# Substitutions in a nanobody modelled against a Copia-like domain protein

The target is a retrotransposon Copia-like N-terminal domain-containing protein from Pentapetalae.

Target sequence: MVLVSKVLEGDNYSTWSRAMRISLSAKNKIGFVTVSIKPPSSTDDSFPLWQRCNDMVISWLLNSIHLNIASSVIYVETATEIWADLQERFSQGTIQEFIKSSETLWNMSRGNN

Starting nanobody, numbered sequentially rather than by an antibody scheme: DVQLVESGGGLVQAGGSLGLSCAASGTIDSDSVMGWYRQAPGKQREMVATSINEQFSRYADSAKGRFTISRDNAKNTVYLQMNSLKPEDTAVYYCNYVYDDDYGKLQDYWGQGTQVTVSS

Folding the sequences together gives this model.
Amino acid sequence: MVLVSKVLEGDNYSTWSRAMRISLSAKNKIGFVTVSIKPPSSTDDSFPLWQRCNDMVISWLLNSIHLNIASSVIYVETATEIWADLQERFSQGTIQEFIKSSETLWNMSRGNN
Amino acid sequence: DVQLVESGGGLVQAGGSLGLSCAASGTIDSDSVMGWYRQAPGKQREMVATSINEQFSRYADSAKGRFTISRDNAKNTVYLQMNSLKPEDTAVYYCNYVYDDDYGKLQDYWGQGTQVTVSS
């Protein structure tokens, strides 16, 4: 299942992350990326079911990102770890695009007087 | 309801190979998680291999490099190829199928199990 209309390609993190959060919330799984659903101890009877649900969220995340990006994160054990890695790697690029867009708008405004 | 039927278990000598299969009634969703678990006498059931989706799988440390999970969604079937078998692999092997229903609730199904016995 693909939860977003456009996969993460590196320069669309802000749009992708918002769409993905909305979709995960709709499936009642946002807690797997916000750390509000913490993994139980590996010896706890609830751990196997938690792990399978965590793996399901991982499947959705991997299907929502470009294959080249997915191959770099397939070794992590938790959806939280994948989410944090994508934020660290790609959220700064979104900041740079915003700064460049603001500079363009500012230059256009200055030319009027 | 989903029914899971395991097959392929049996007796094999150490160092040998064995292939397990598990057929599910109905259609396997592409975002479902399927896997193999095992339970040895006097031990808790443990994960052996999990197919996260068609591209990605997870393995227990004891299975890495020796076991391969694969799935055929068209046949509603998951497979476990076990190579270089050791006596400590002796257990009942269970198939597991998990999917997220329309209400966001996990549905969790188990097969009846198939016995694998590895002699030294």
């Amino acid at each position: 299942m693909v939860l977003v209309s456009k996969v993460l390609e590196g320069d669309n993190y802000s749009t992708w992350s918002r769409a993905m959060r909305i979709s995960l919330s709709a499936k009642n799984k946002i807690g797997f990326v916000t750390v509000s659903i913490k993994p139980p101890s590996s010896t706890d009877d609830s751990f196997p079911l938690w792990q399978r649900c965590n793996d399901m969220v991982i499947s959705w995340l991997l299907n929502s990102i470009h294959l080249n990006i997915a191959s770099s994160v397939i070794y992590v054990e938790t959806a939280t770890e994948i989410w944090a890695d994508l934020q660290e790697r790609f959220s700064q690029g979104t900041i740079q695009e915003f700064i460049k867009s603001s500079e363009t708008l500012w230059n256009m405004s200055r030319g009027n007087n | 309801d989903v029914q899971l039927v395991e097959s392929g278990g049996g007796l094999v000598q150490a160092g040998g190979s064995l292939g397990l299969s598990c057929a599910a009634s109905g259609t396997i969703d592409s975002d479902s998680v399927m896997g193999w678990y095992r339970q040895a006498p006097g031990k808790q059931r443990e994960m052996v291999a999990t197919s996260i989706n068609e591209q990605f799988s997870r393995y227990a440390d004891s299975a890495k490099g020796r076991f391969t999970i694969s799935r055929d969604n068209a046949k509603n079937t998951v497979y476990l190829q076990m190579n270089s078998l050791k006596p400590e692999d002796t257990a009942v092997y269970y198939c597991n199928y998990v999917y997220d229903d329309d209400y966001g609730k996990l549905q969790d199904y188990w097969g009846q199990g198939t016995q694998v016995t590895v002699s030294s």

All structures are computed, not measured, and each outcome reflects the score a structure prediction model gives to that mutant's interface.

## 1. I52T and D108F

In the starting nanobody, the first parent, I52 in CDR2 rests against target D55 and S59, and D108 in CDR3 forms a salt bridge with target R52. The mutant is inferior by the score and is dropped. The model cannot place it reliably. Either the smaller side chain at 52 or the missing charge at 108 could be responsible.

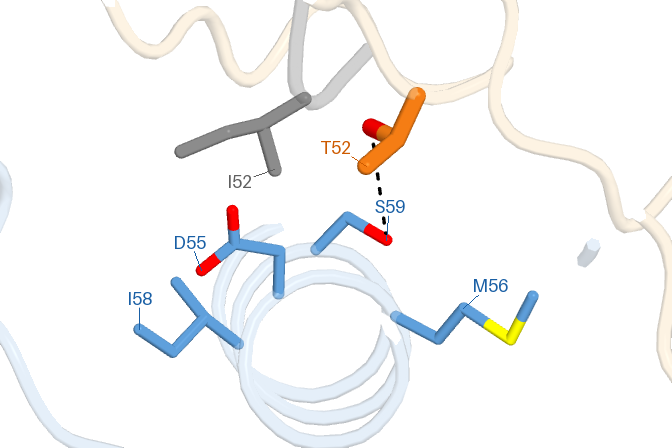
I52T beside target D55, M56, I58 and S59, with the old side chain in gray, the new one in orange and target residues in blue. In every panel, a dashed line is a polar contact in that particular model; the description keeps to bonds found in a majority of the models.

## 2. G104I

G104 in CDR3 hydrogen-bonds to target K29 through its backbone. The score is essentially unchanged, and the parent is kept. I104 makes no lasting contact, but binder D102 gains a salt bridge with target K27, which may offset the lost bond.

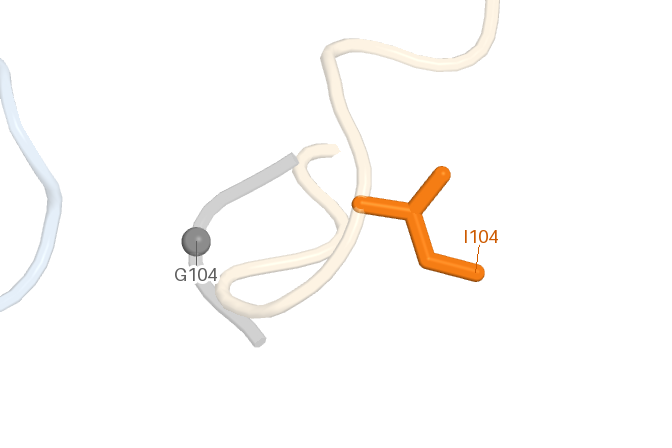
G104I, with the old binder laid onto the new pose and no target residue close enough to draw.

## 3. G104Q and D108G

These substitutions alter the glycine bonded to target K29 and the aspartate paired with target R52. The score rates the mutant inferior, so it is set aside. Its binding mode is uncertain. Since position 104 tolerates isoleucine, the lost salt bridge is the likelier cause, though it is not isolated here.

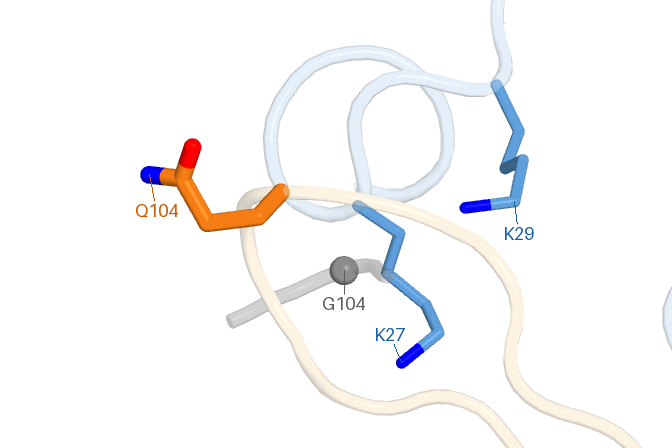
G104Q near target K27 and K29, with the mutant laid onto the parent's pose.

## 4. I52W

Binder I52 lies on a target helix, touching D55 and S59. With tryptophan there, the mutant is far superior by the score and becomes the parent.

W52 keeps both contacts and extends to target I58, L62 and I74. It also hydrogen-bonds to target D55 and makes a backbone hydrogen bond with S59. Elsewhere, binder T50, F56 and D108 gain packing against target D55, L67 and R52, respectively, while binder D100 loses target M56. Tryptophan probably suits this site because its broad ring covers a hydrophobic patch while its NH can serve the acid at the edge.

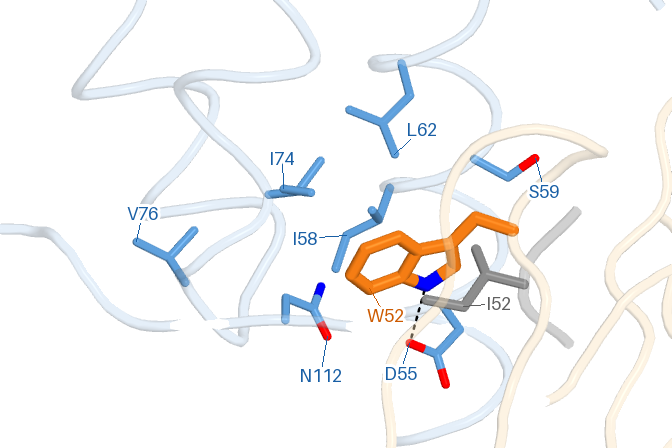
I52W among target D55, I58, S59, L62 and I74.

## 5. Q55K and F56Y

In CDR2, Q55 touches target L67, and F56 sits among target L62, L67, A70, S71 and I74. This pair is far inferior by the score and is discarded. No dependable pose emerges. A new charge and a new hydroxyl could each be costly on this largely nonpolar surface.

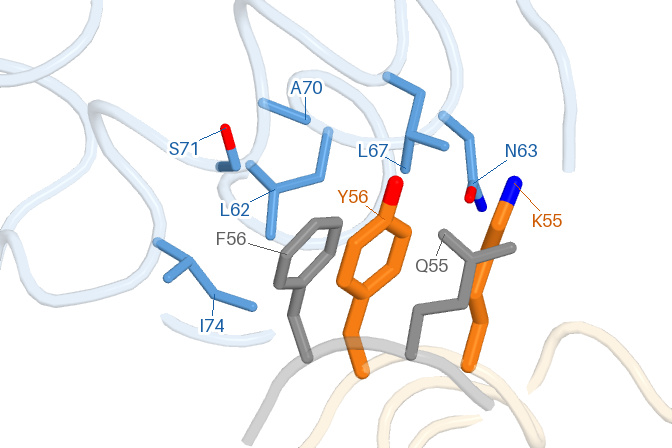
F56Y and Q55K near target L62, N63, L67, A70, S71 and I74.

## 6. S32L and Y59F

S32 in CDR1 only grazes target S59, and Y59 in CDR2 has no consistent partner. By the score, the mutant is on a par with the parent, which is retained. Neither new side chain engages the target, suggesting that both positions are peripheral.

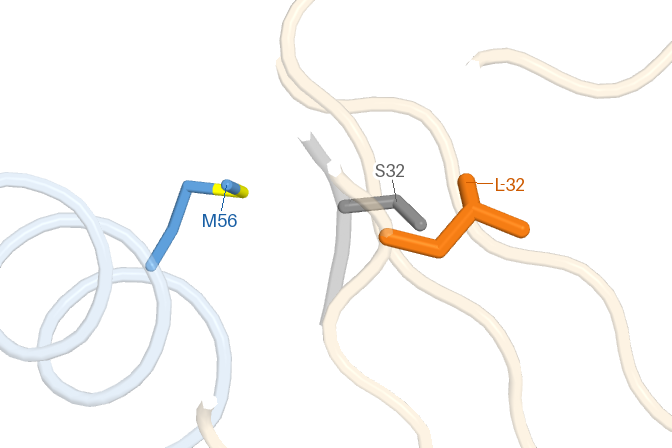
S32L near target M56.

## 7. W52I and R58K

Binder W52 spans the patch from target D55 to I74, and R58 in CDR2 forms a salt bridge with that same aspartate. The result is far inferior by the score, and the parent stays.

K58 preserves the salt bridge, but I52 loses target L62, I74 and the hydrogen bond to D55. Binder T50 also loses its packing against target D55. Reversing the substitution from mutant 4 probably explains much of the decline, although lysine may contribute.

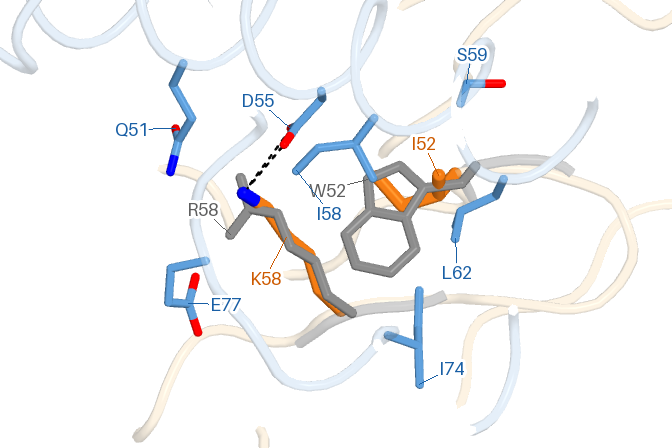
W52I and R58K near target Q51, D55, I58, S59, L62 and I74.

## 8. R58E

This substitution reverses the charge of the binder arginine paired with target D55. The score marks it as far inferior, and it is not kept. The model finds no convincing arrangement, plausibly because two repelling carboxylates replace an attractive pair.

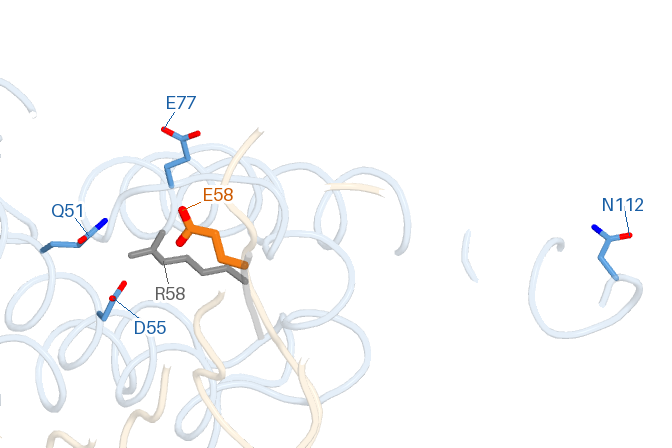
R58E near target Q51, D55 and E77.

## 9. D31H and Q55Y

D31 in CDR1 touches target M1 and hydrogen-bonds to its backbone, while binder Q55 lies against target L67. Superior by the score, this mutant takes over as the parent.

H31 contacts target M1, V2 and N63 and makes a backbone hydrogen bond with S59. Y55 stays against target L67, where an aromatic ring may be a better match than an amide. Binder D29 now bonds to the backbone of target M1, and binder D100 regains target M56. Either substitution could supply the gain.

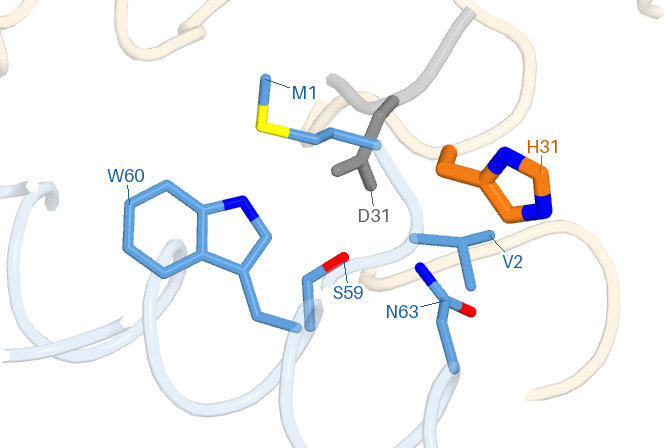
D31H near target M1, V2, S59, W60 and N63.

## 10. W52F, Y55R and R58L

All three positions are in CDR2, where W52 and R58 bond to target D55 and Y55 leans on target L67. The triple mutant proves far inferior by the score and is rejected.

F52 retains most of the packing but loses target I74 and cannot hydrogen-bond to D55. L58 merely brushes target Y75, while R55 still touches L67. Several smaller contacts also disappear. Removing two polar partners of target D55 is a likely cause.

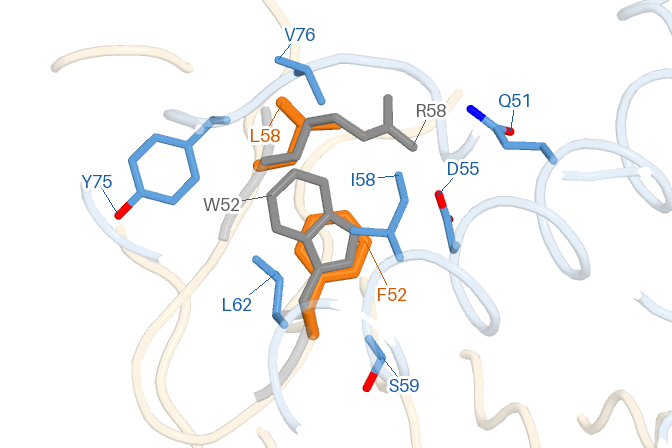
W52F and R58L near target Q51, D55, I58, S59, L62 and Y75.

## 11. S57G

S57 in CDR2 has no regular contact with the target. The score hardly moves, so the parent stands. G57 is equally uninvolved, and the indirect changes may cancel: binder L106 gains target R52 as framework M47 loses target Q51.

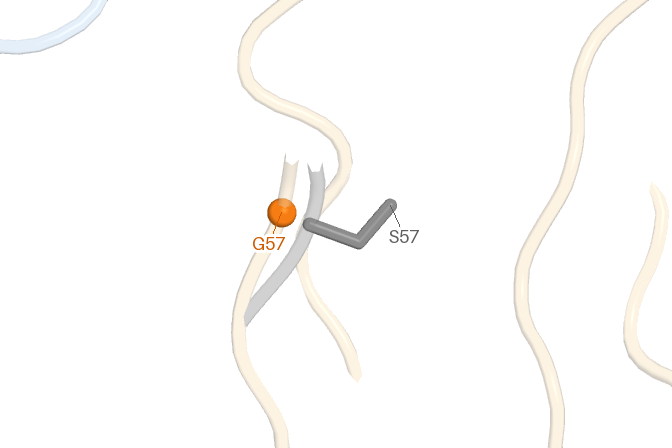
S57G, with no target residue near enough to be shown.

## 12. H31N

Binder H31 touches target M1, V2 and N63 and has a backbone hydrogen bond with S59. The score does not separate this mutant from the parent, which is kept. N31 retains only the backbone bond. The histidine's packing therefore seems dispensable, and probably does not by itself explain mutant 9.

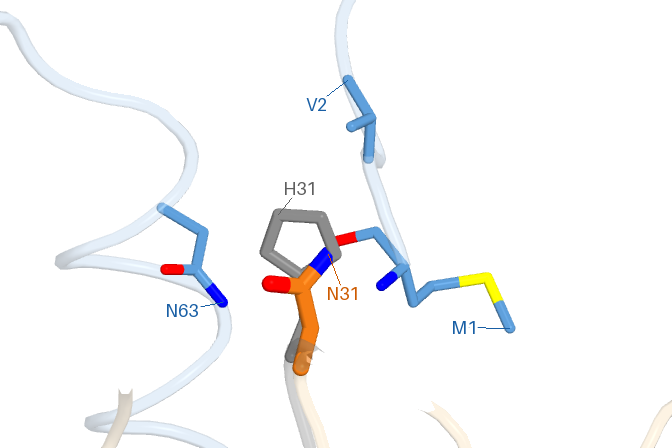
H31N near target M1, V2 and N63.

## 13. H31I, R58S and G104V

Binder H31 lies by the target's N-terminus, R58 pairs with target D55, and G104 bonds to target K29. The combination is inferior by the score and goes no further.

I31 keeps the packing but not the backbone bond to target S59, and neither S58 nor V104 holds a contact. Positions 31 and 104 have each tolerated a single substitution, so the lost salt bridge at 58 is the leading suspect.

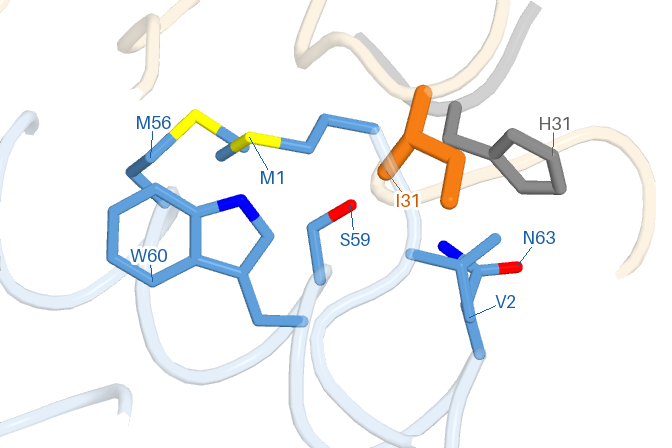
H31I near target M1, V2, S59 and N63.

## 14. D102E and L106G

In CDR3, D102 has marginal contact with target M1, and L106 nestles against target C53 and M56. The mutant is inferior to the parent by the score and is not adopted.

E102 makes no stable contact, and G106 only skims target K29 and M56. Binder H31, V33 and Y37 lose their packing against target M1, M56 and R52, respectively. Removing the leucine probably leaves a hydrophobic gap that loosens neighbouring contacts.

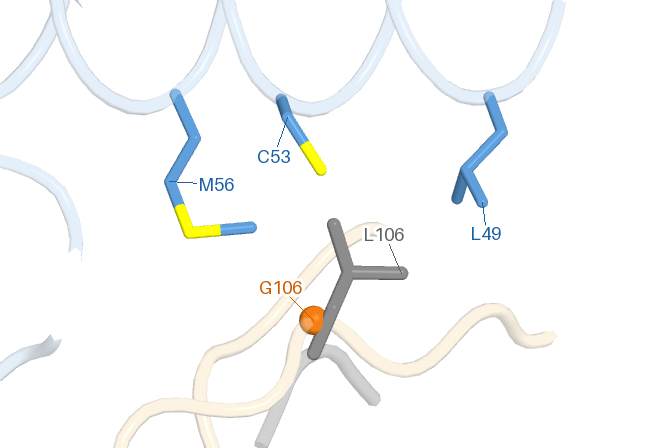
L106G near target L49, C53 and M56.

## 15. R58Q, Y99F and D100P

Binder R58 pairs with target D55, and Y99 in CDR3 lightly touches target M56. Binder D100 forms salt bridges with target K27 and K29 and lies against M56 and W60. By the score this mutant is far inferior, and the parent remains.

The model gives no trustworthy placement. Two charged anchors are removed at once, and proline may also distort CDR3, so the loss cannot be assigned to one substitution.

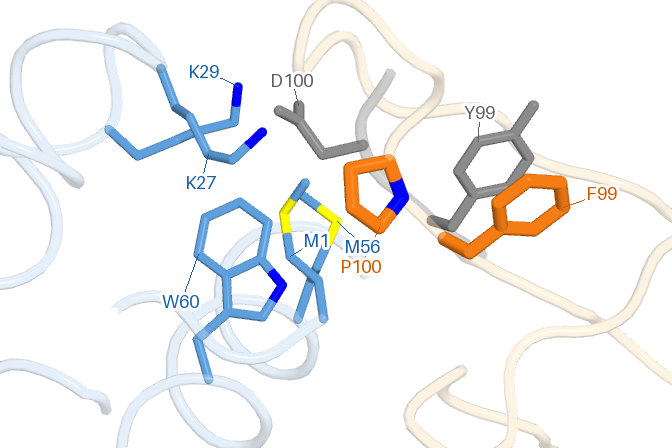
D100P and Y99F near target K27, K29, M56 and W60, with the mutant laid onto the parent's pose.

## 16. H31N, F56I and G104D

Binder H31 sits by target M1, V2 and N63, F56 covers the patch from target L62 to I74, and G104 bonds to target K29. The score places the mutant far below the parent, and it is dropped.

I56 keeps target L62, A70 and I74 but loses L67 and S71. N31 makes only faint contacts, framework Y37 loses target R52, and D104 gains a salt bridge with target K27. Because H31N alone is neutral, losing the phenyl ring is a plausible cause, though a penalty from D104 cannot be excluded.

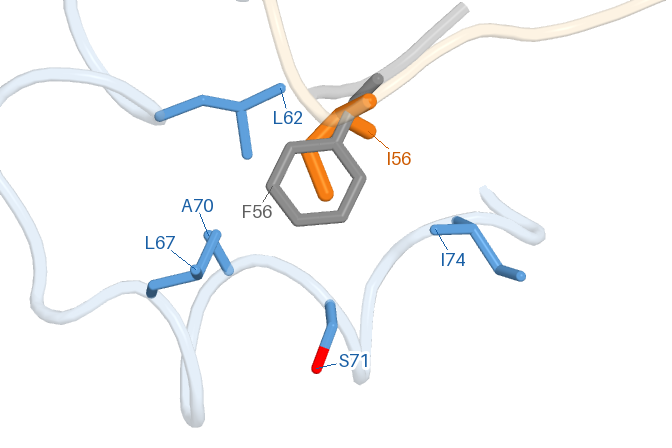
F56I among target L62, L67, A70, S71 and I74.

## 17. T50E

T50 in CDR2 sits against target D55. Glutamate here is far inferior by the score and is not carried forward. The pose becomes uncertain. As with R58E, a carboxylate beside target D55 probably causes repulsion, and the longer side chain may also crowd the site.

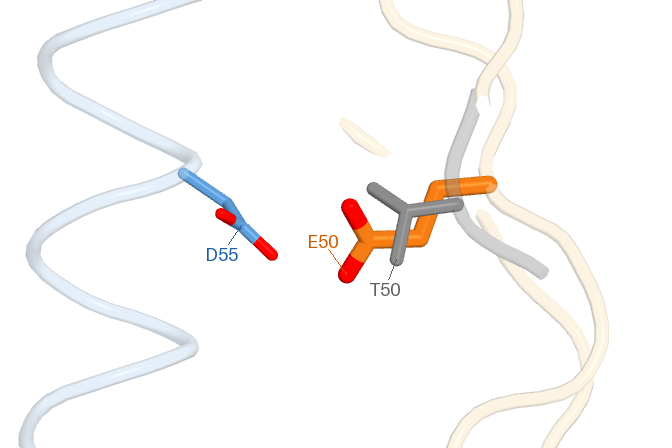
T50E beside target D55.

## 18. D29I, V33A and N96S

In CDR1, D29 hydrogen-bonds to the backbone of target M1, and V33 contacts target D55 and M56. N96 in CDR3 just reaches target R52. The score rates this mutant superior, and it becomes the parent.

I29 has no persistent contact and A33 touches the target only lightly, but S96 hydrogen-bonds to target R52. Further hydrogen bonds join binder Y37 to target Q51, binder T50 to target D55, and the binder Y109 backbone to target R52. Binder H31 and D108 lose packing against target N63 and R52, respectively. Smaller side chains at 33 and 96 may let the helix settle closer, but no substitution is isolated.

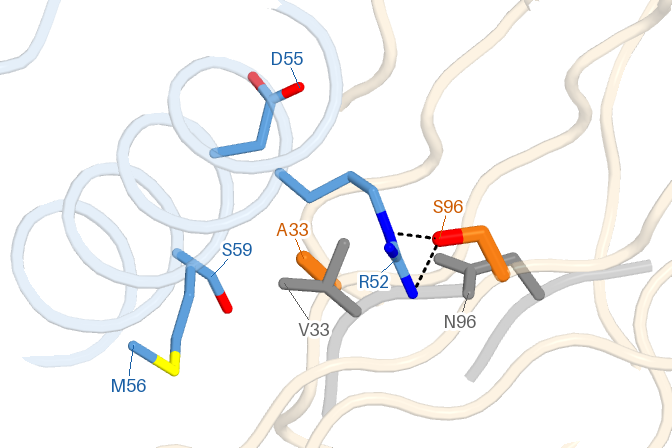
V33A and N96S near target R52, D55, M56 and S59.

## 19. D108V

Binder D108 forms a salt bridge with target R52. Valine is inferior by the score, leaving the parent in place. V108 makes only a glancing contact with target L49, and the binder Y109 backbone loses its bond to target R52. This single substitution supports a need for the charge pair, consistent with mutants 1 and 3.

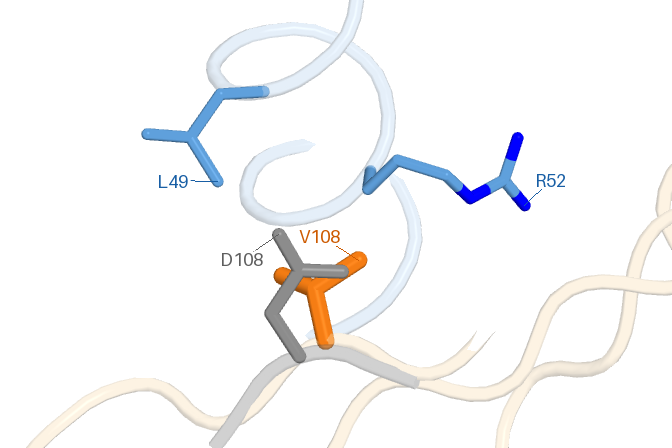
D108V near target L49 and R52.

## Final design

Mutant 18 is the best overall and carries D29I, D31H, V33A, I52W, Q55Y and N96S. It is far superior to the starting nanobody by the score, and its interface is predicted with confidence.

Final sequence: DVQLVESGGGLVQAGGSLGLSCAASGTIISHSAMGWYRQAPGKQREMVATSWNEYFSRYADSAKGRFTISRDNAKNTVYLQMNSLKPEDTAVYYCSYVYDDDYGKLQDYWGQGTQVTVSS

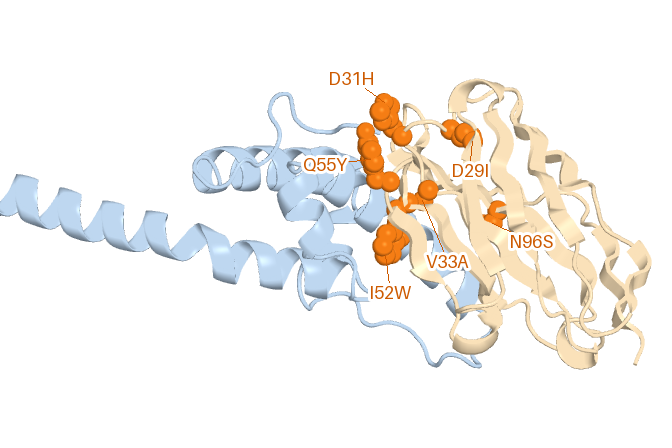
The final complex, with the target in pale blue, the binder in pale orange and side chains that differ from the start as orange spheres.

## What the predictions favor

The predictions favor covering the target's hydrophobic patch (I58, L62, L67, A70 and I74) with aromatic CDR2 side chains. Tryptophan at binder position 52 has the clearest support, with phenylalanine at 56 and possibly tyrosine at 55 beside it. Leucine at 106 covers a second nonpolar site, target C53 and M56.

The target's charges call for complementary partners. Target D55 is met by binder R58 and by hydrogen bonds from T50 and W52. Target R52 is met by binder D108, S96 and the Y109 backbone, with framework Y37 and W110 against it. Binder D100 pairs with target K29, although its role is not tested alone.

The changes to avoid are acids at binder positions 50 or 58, loss of the charge at 58 or 108, and smaller side chains at 52. Shrinking 56 or 106 also looks unfavorable, on evidence from combined substitutions. Positions 31, 32, 57, 59 and 104 each accept at least one replacement with little change in predicted binding.